# Mutating a minibinder against Rpo4

The target is DNA-directed RNA polymerase subunit Rpo4 from Ignisphaera.

Target sequence: MAYEVLEFHDIPNAVAKKLLEKYFQKLGGNVSELARAVMEYLDRVVKCDEDVAEELYNELKKYGFKEASISMILNIIPQSIDELKTLLVFEESIPDENVLKGIVEEINRSCSGKKA

Starting binder sequence: GLSKEEAIQLLRDMKEIAEFTGGIISNSLAVSVAYQASPKIRKEAAQILKDGKKEKKTAKEVIEELIELVEKQQ

Predicted starting complex, target first:
């Protein structure tokens, strides 16, 4: 089942939003009040389409980043190299600043239509 | 941003439904709420995420730690 596969991976909010939409639709109104607060949050903060987020996730893995780092990068959408560095606290080493700049630019280019 | 009170309530709502969502409410989702509540607690929230992944904590356990963290901030 799709839900149980996700227990082995940290996922970005864009993916969680899509999956929770499906999950809550199956339940009908049983949990609609509690689900509403979570879905409203996700509507406010998710900046990338789910498929874009999955593609970026796979690209970020190529740098050797841990899944939790990648998920937080895609959840926060860092606007600067300094902000990106704060999301790499799990990592043994940080790429050169020219690499970090490219990452910030690619993420923001890919998700630009979803800001505010 | 989220106010402190909004973040705590949202984390409580997430805690209530986490066990019913089969892992979709992940540790990173919960930690993102703390990030939105305050830049001052982001290092501590990141540490909670790191320790939770290393120790394989459930989202419910991580959420409880995050509520305490948000409650303590000024």
């Amino acid at each position: 089942m799709a839900y149980e596969v996700l227990e082995f991976h940290d996922i970005p909010n864009a993916v969680a939003k899509k999956l929770l939409e499906k999950y809550f639709q199956k339940l009908g109104g049983n949990v609609s009040e509690l689900a509403r607060a979570v879905m409203e949050y996700l509507d406010r903060v998710v900046k990338c389409d789910e498929d874009v987020a999955e593609e970026l996730y796979n690209e970020l893995k190529k740098y050797g980043f841990k899944e939790a780092s990648i998920s937080m990068i895609l959840n926060i959408i860092p606007q600067s190299i300094d902000e990106l560095k704060t999301l790499l606290v799990f990592e043994e080493s940080i790429p050169d600043e020219n690499v970090l700049k490219g990452i910030v630019e690619e993420i923001n280019r890919s998700c630009s239509g979803k800001k505010a | 941003g989220l106010s402190k009170e909004e973040a705590i309530q949202l984390l409580r709502d997430m805690k209530e439904i986490a066990e019913f969502t089969g892992g979709i409410i992940s540790n990173s989702l919960a930690v993102s709420v703390a990030y939105q509540a305050s830049p001052k607690i982001r290092k501590e929230a990141a540490q909670i995420l790191k320790d939770g992944k290393k120790e394989k904590k459930t989202a419910k356990e991580v959420i409880e730690e995050l509520i305490e963290l948000v409650e303590k901030q000024q």

All structures and binding effects described here were computed, and none was measured.

## Round 1: I17L+V31A+S32T

In the binder's first helix, Ile17 packed against target Phe24 and Leu34. In its second, Val31 rested on target Met72, and Ser32 hydrogen-bonded to target Asn13 and Tyr41. The variant was a poorer predicted binder than the start.

Leu17 shifted toward target Ala35 and Val38, Ala31 hardly reached Met72, and Thr32 bonded to target Asn75 instead. Binder Leu29 and Val33 lost contacts with target Tyr41. Looser packing may explain the decline, though no single mutation can be blamed.

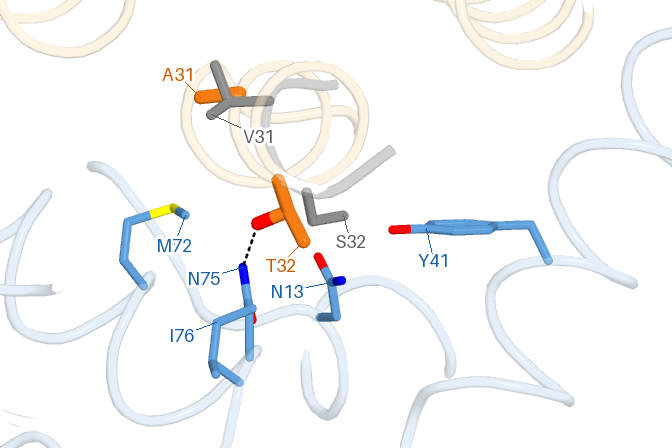
S32T and V31A near target Asn13, Tyr41, Met72 and Asn75, with old side chains in gray, new ones in orange and target residues in blue. Dashes in these pictures mark polar contacts in a single prediction; the discussion ignores those that don't recur across predictions.

## Round 2: S28A+S32T

Both serines lay in binder helix 2, where Ser28 hydrogen-bonded to target Asp10 and Ser32 to target Asn13 and Tyr41. This pair came out far behind the start in the prediction.

No reliable binding arrangement emerged. Alanine removes a hydroxyl and threonine adds a methyl beside one, so either could have disturbed these polar contacts.

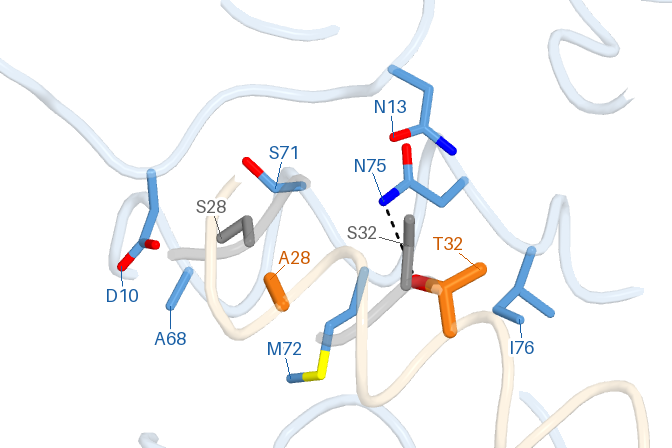
S28A and S32T with target Asp10, Asn13, Met72 and Asn75.

## Round 3: E16I+S32A+K53R

Binder Glu16 in helix 1 lay against target Leu34, Ser32 bonded to target Asn13 and Tyr41, and Lys53 in helix 3 formed a salt bridge with target Asp10. Together the mutations were expected to hurt badly.

The binder's placement became uncertain. Arginine preserves the positive charge, which makes the lost hydroxyl at 32 or the lost acid at 16 the likelier suspect.

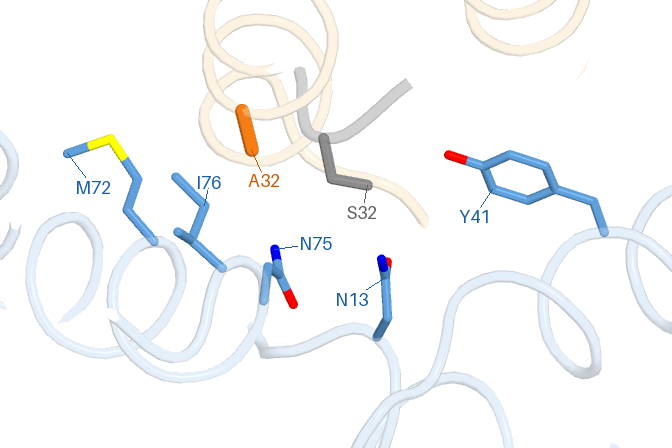
S32A with target Asn13, Tyr41, Met72 and Asn75.

## Round 4: G1K+T21H+L49M

The backbone of binder Gly1 bonded to target Arg44. Thr21 in helix 1 touched target Leu20 and Tyr23, and Leu49 in helix 3 touched target Ala68 and Met72. The result fell behind the start in the prediction.

Lys1 kept the backbone bond, His21 hydrogen-bonded to Tyr23, and Met49 also reached target Phe90. However, binder Phe20 lost its backbone bond to Tyr23, and binder Ile24 left target Ala16 and Leu19. These losses may have outweighed the gains.

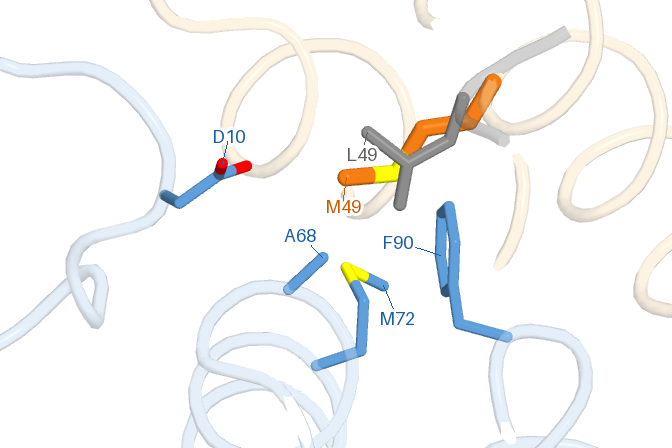
L49M with target Asp10, Ala68, Met72 and Phe90.

## Round 5: S32T

Here the only change was to binder Ser32, the partner of target Asn13 and Tyr41. It produced a much poorer predicted binder.

The model gave no dependable complex. Threonine retains the hydroxyl, so its extra methyl was presumably hard to accommodate in the starting design.

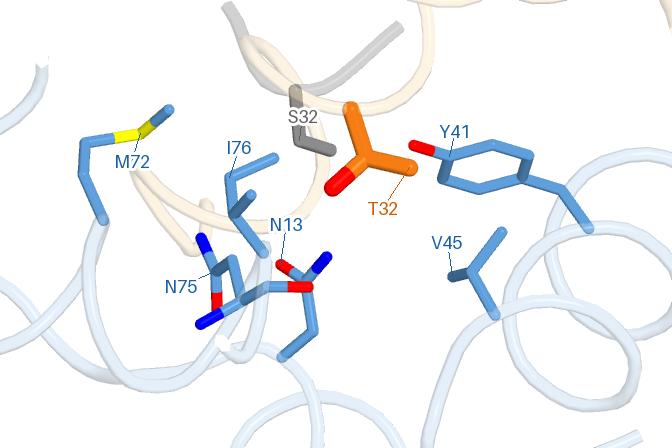
S32T laid onto the earlier design's pose, with target Asn13, Tyr41 and Asn75.

## Round 6: F20V+G22M+S26Y

Binder Phe20 in helix 1 made a backbone hydrogen bond to target Tyr23. In the following loop, Gly22 had no lasting target contact and Ser26 grazed target Asp10 and Ile11. The prediction put this variant far behind.

With no trustworthy pose, contacts could not explain the result. Glycine allows backbone angles that other residues resist, so replacing it may have strained the loop. The start remained the running best.

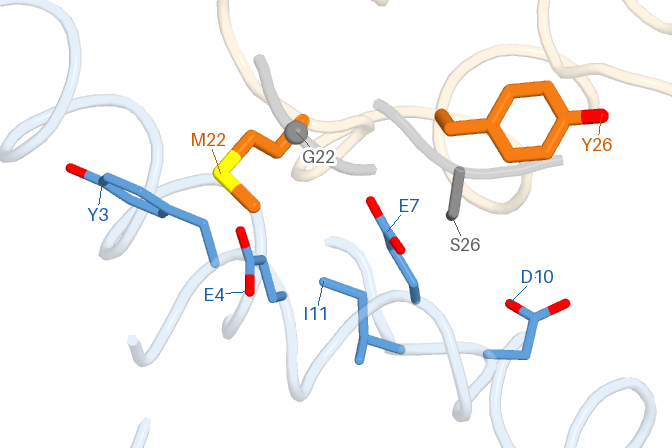
S26Y and G22M laid onto the earlier design's pose, with target Tyr3, Glu7, Asp10 and Ile11.

## Round 7: M14L+I24T+I25V

Binder Met14 in helix 1 packed against target Val38 and Tyr41. In the loop, Ile24 covered target Ala16, Leu19 and Leu20, and Ile25 also touched Leu20. These substitutions were expected to hurt severely.

Leu14 kept only Val38. Thr24 moved to target Leu6, while Val25 just brushed target Leu6 and Phe8. Shorter side chains probably covered the hydrophobic surface less well.

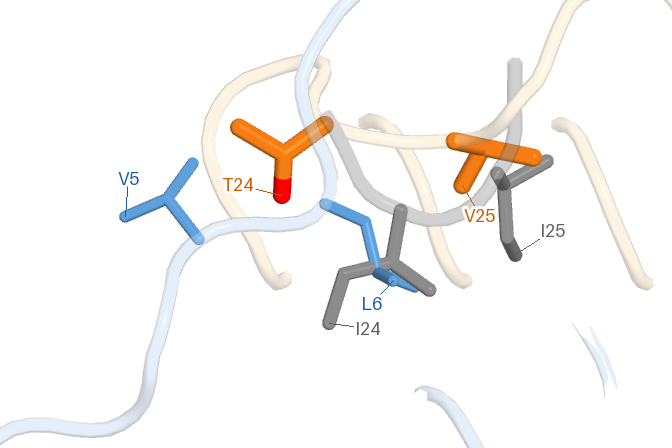
I24T and I25V with target Val5 and Leu6, the old binder laid onto the new pose.

## Round 8: N27Y+Y35W+A46L

In binder helix 2, Asn27 had no persistent target contact, while Tyr35 packed against target Met72, Ile76 and Leu87. Ala46 in helix 3 scarcely reached target Val89 and Phe90. The variant came out ahead in the prediction and became the running best, with all three mutations carried forward.

Leu46 contacted target Met72, Thr86, Val89 and Phe90, and Trp35 lay against target Ile76, Thr86 and Leu87. The backbone of Tyr27 bonded to target Asp10. Larger side chains plausibly filled an underused hydrophobic patch, although their separate contributions were unknown.

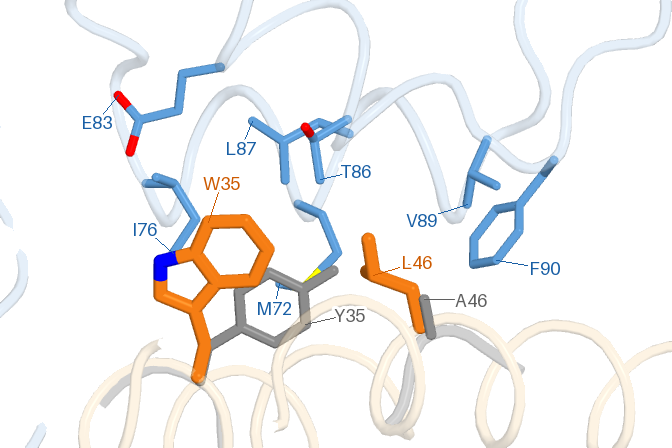
Y35W and A46L with target Met72, Ile76, Thr86, Leu87, Val89 and Phe90.

## Round 9: E16I+L46K+L49Q

Binder Glu16 touched target Leu34, Leu46 occupied the patch around target Met72 and Phe90, and Leu49 lay on target Ala68 and Met72. This was a far poorer predicted binder than the running best.

No convincing pose was found. Burying a lysine charge in that patch would be costly, but the other mutations may also have contributed.

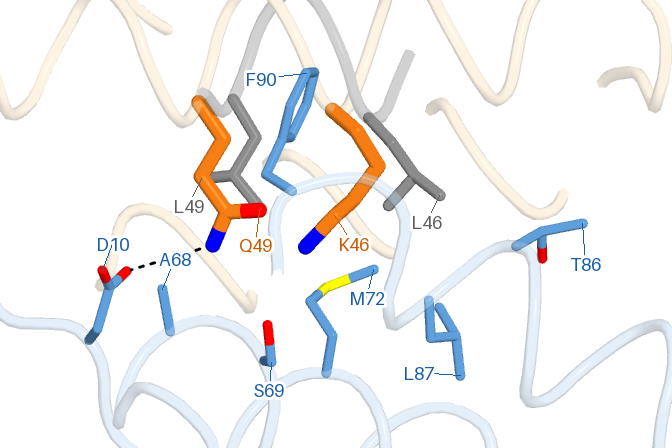
L46K and L49Q with target Ala68, Met72, Leu87 and Phe90.

## Round 10: M14F+S28K+L49Y

Binder Met14 contacted target Val38 and Tyr41. Ser28 bonded to target Asp10 and Asn75 and touched Met72, while Leu49 touched target Ala68 and Met72. The combination was expected to hurt.

Phe14 kept the same partners. Lys28 formed a salt bridge with Asp10 and bonded to target Ser71, and Tyr49 also bonded to Asp10. Yet binder Leu10 lost target Ala37 and Val38, and Ser32 lost target Asn13. The added bulk may have displaced the binder, offsetting the new polar contacts.

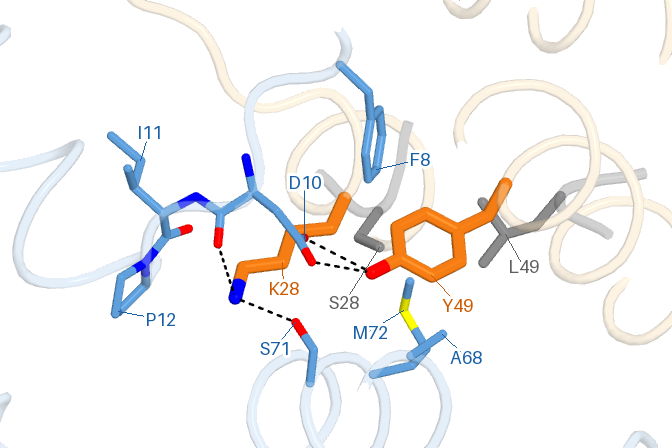
S28K and L49Y with target Asp10, Ala68, Ser71 and Met72.

## Round 11: I17E

Ile17 in binder helix 1 now packed against target Leu34 and Val38. Glutamate there made a poorer predicted binder.

Glu17 kept Leu34 but lost Val38. These nonpolar neighbours offer a carboxylate nothing in exchange for the water it sheds, which probably explains the decline.

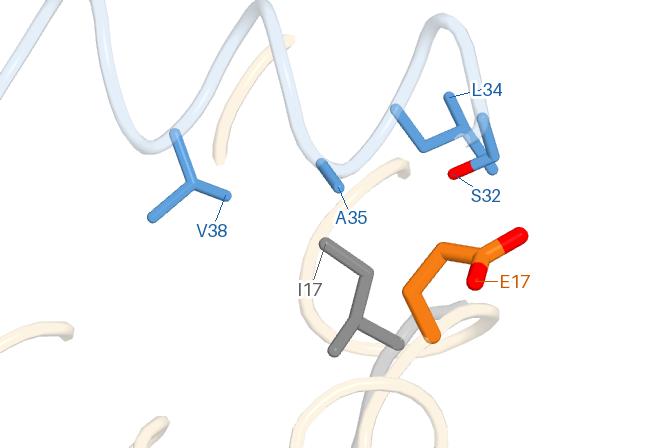
I17E with target Leu34, Ala35 and Val38.

## Round 12: S26P

Ser26, in the loop before binder helix 2, only skimmed target His9, Asp10 and Ile11. Proline was expected to help, and it joined the running best.

Pro26 packed against target Phe8, His9 and Ile11. Binder Tyr27 gained contact with His9, and Ser28 exchanged its bonds to Asp10 for bonds to the His9 backbone. The ring likely supplied nonpolar surface while stiffening the loop in a suitable shape.

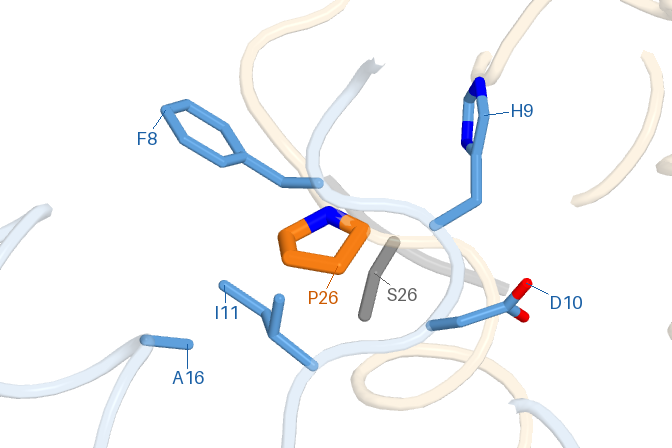
S26P with target Phe8, His9, Asp10 and Ile11.

## Round 13: S28A

The hydroxyl of binder Ser28 now bonded to the backbone of target His9 and Ile11, and its own backbone bonded to target His9 and Asn75. Alanine left predicted binding about unchanged and was not kept.

Ala28 preserved the bonds made by its backbone, suggesting that the hydroxyl was dispensable in this design.

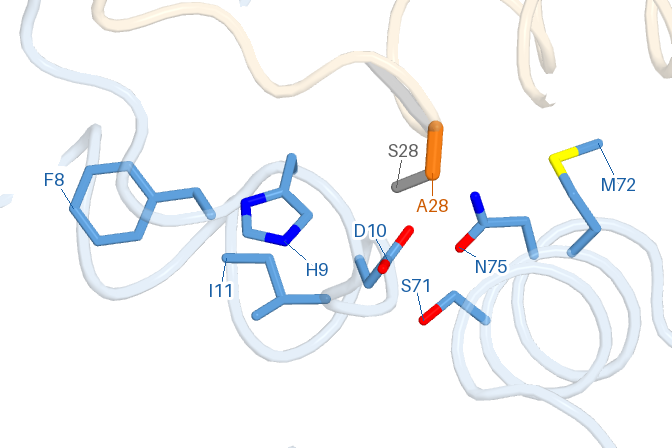
S28A with target His9, Ile11 and Asn75.

## Round 14: D13A+S32T

Binder Asp13 in helix 1 lay against target Leu34, and Ser32 still bonded to target Asn13 and Tyr41. The pair gave a better predicted binder, and both mutations entered the running best.

Ala13 kept the Leu34 contact without a charge, and alanine also favors helices. Thr32 packed against and hydrogen-bonded to target Asn75, while binder Gln36 gained packing on Tyr41. Since S32T alone had been strongly unfavorable in round 5, either D13A compensated for it or the mutations adopted since then had changed its surroundings.

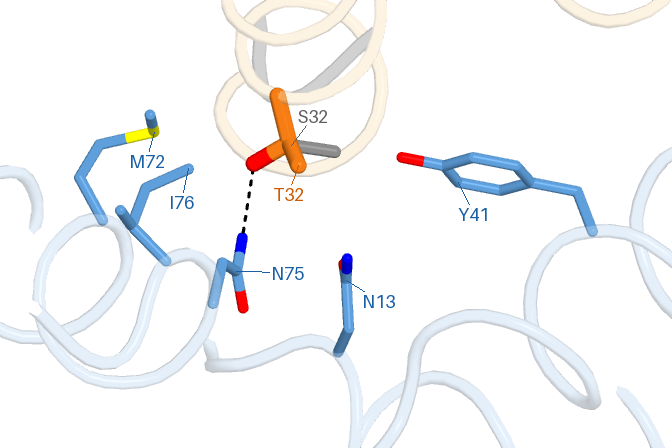
S32T with target Asn13, Tyr41 and Asn75.

## Round 15: A13S+K53P

Binder Ala13 touched target Leu34. Lys53 packed against target Asp10 and Ala68 and formed a salt bridge with the aspartate. The variant finished roughly level in the prediction, so the running best stood.

Ser13 made only glancing contact with target Leu34 and Ala37, Pro53 had no stable target partner, and binder Lys43 gained target Phe90. The salt bridge apparently mattered little, unless other changes offset its loss.

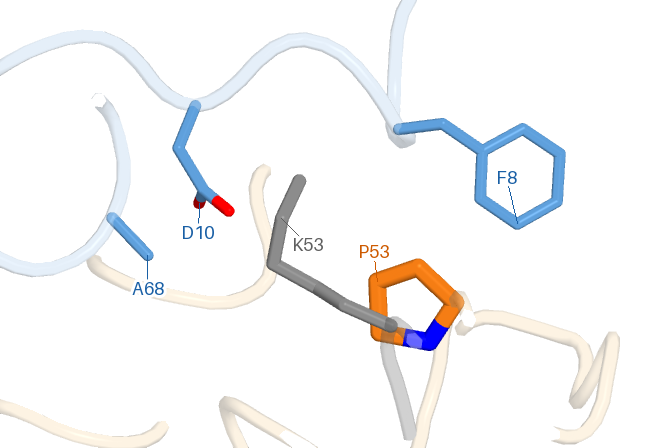
K53P with target Phe8, Asp10 and Ala68.

## Round 16: L29F+Q36N

In binder helix 2, Leu29 packed against target Tyr41 and Leu42, and Gln36 both touched and hydrogen-bonded to Tyr41. This variant came out behind in the prediction.

Phe29 additionally reached target Asn13, Leu20 and Val38, but binder Met14 lost Val38. The shorter Asn36 kept the hydrogen bond without the packing. Crowding by the ring or reduced coverage of Tyr41 could account for the result.

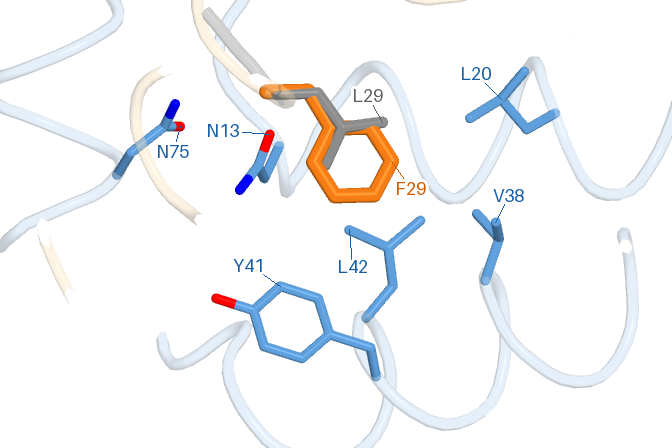
L29F with target Asn13, Leu20, Val38, Tyr41 and Leu42.

## Round 17: L49Q

Leu49 in binder helix 3 rested on target Ala68 and Met72. Glutamine made little difference to predicted binding and was not adopted.

Gln49 kept Ala68 and traded Met72 for a hydrogen bond to target Asp10, apparently an even exchange. This tolerance points toward L46K or E16I as the problem in round 9, although the background differed.

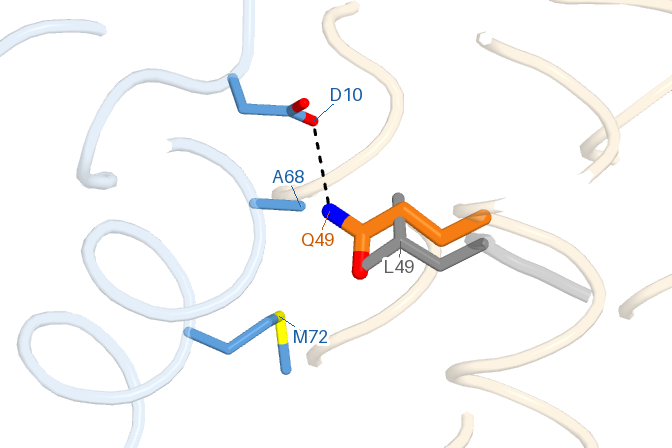
L49Q with target Asp10, Ala68 and Met72.

## The final design

The best design came from round 14 and carried D13A+S26P+N27Y+S32T+Y35W+A46L. It was a far better predicted binder than the start, with a confidently modelled interface.

Final binder sequence: GLSKEEAIQLLRAMKEIAEFTGGIIPYSLAVTVAWQASPKIRKEALQILKDGKKEKKTAKEVIEELIELVEKQQ

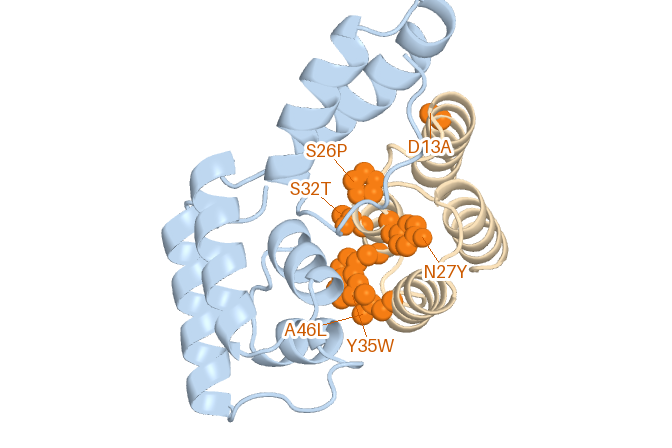
The whole final complex, with the target in pale blue, the binder in pale orange and side chains that differ from the start as orange spheres.

## What this target wants from a binder

The predictions favor nonpolar coverage of two target surfaces. Binder Leu10, Met14, Ile17 and Leu29 covered the one formed by target Phe24, Leu34, Val38, Tyr41 and Leu42. Binder Val31, Trp35 and Leu46 covered the one formed by target Met72, Ile76, Thr86, Leu87 and Phe90. Large hydrophobic residues at 35 and 46 appeared to suit it, though they were only introduced together with Tyr27.

In the binder's loop, the predictions favor proline at 26 against target Ile11, and probably a full-sized hydrophobic residue at 24 beside target Leu20. Binder Thr32 and Gln36 supplied hydrogen bonds to target Asn75 and Tyr41, but threonine at 32 was favorable only in the later design, alongside a small, uncharged residue at 13. Binder positions 28, 49 and 53 tolerated some substitutions.

The predictions argue against an acidic residue at binder position 17. Less certainly, because the mutations came in groups, they discourage a charge at 46, shorter side chains at 24 and 25, and extra bulk at 28 or 29. New contacts did not reliably improve predicted binding when existing packing was lost along the way.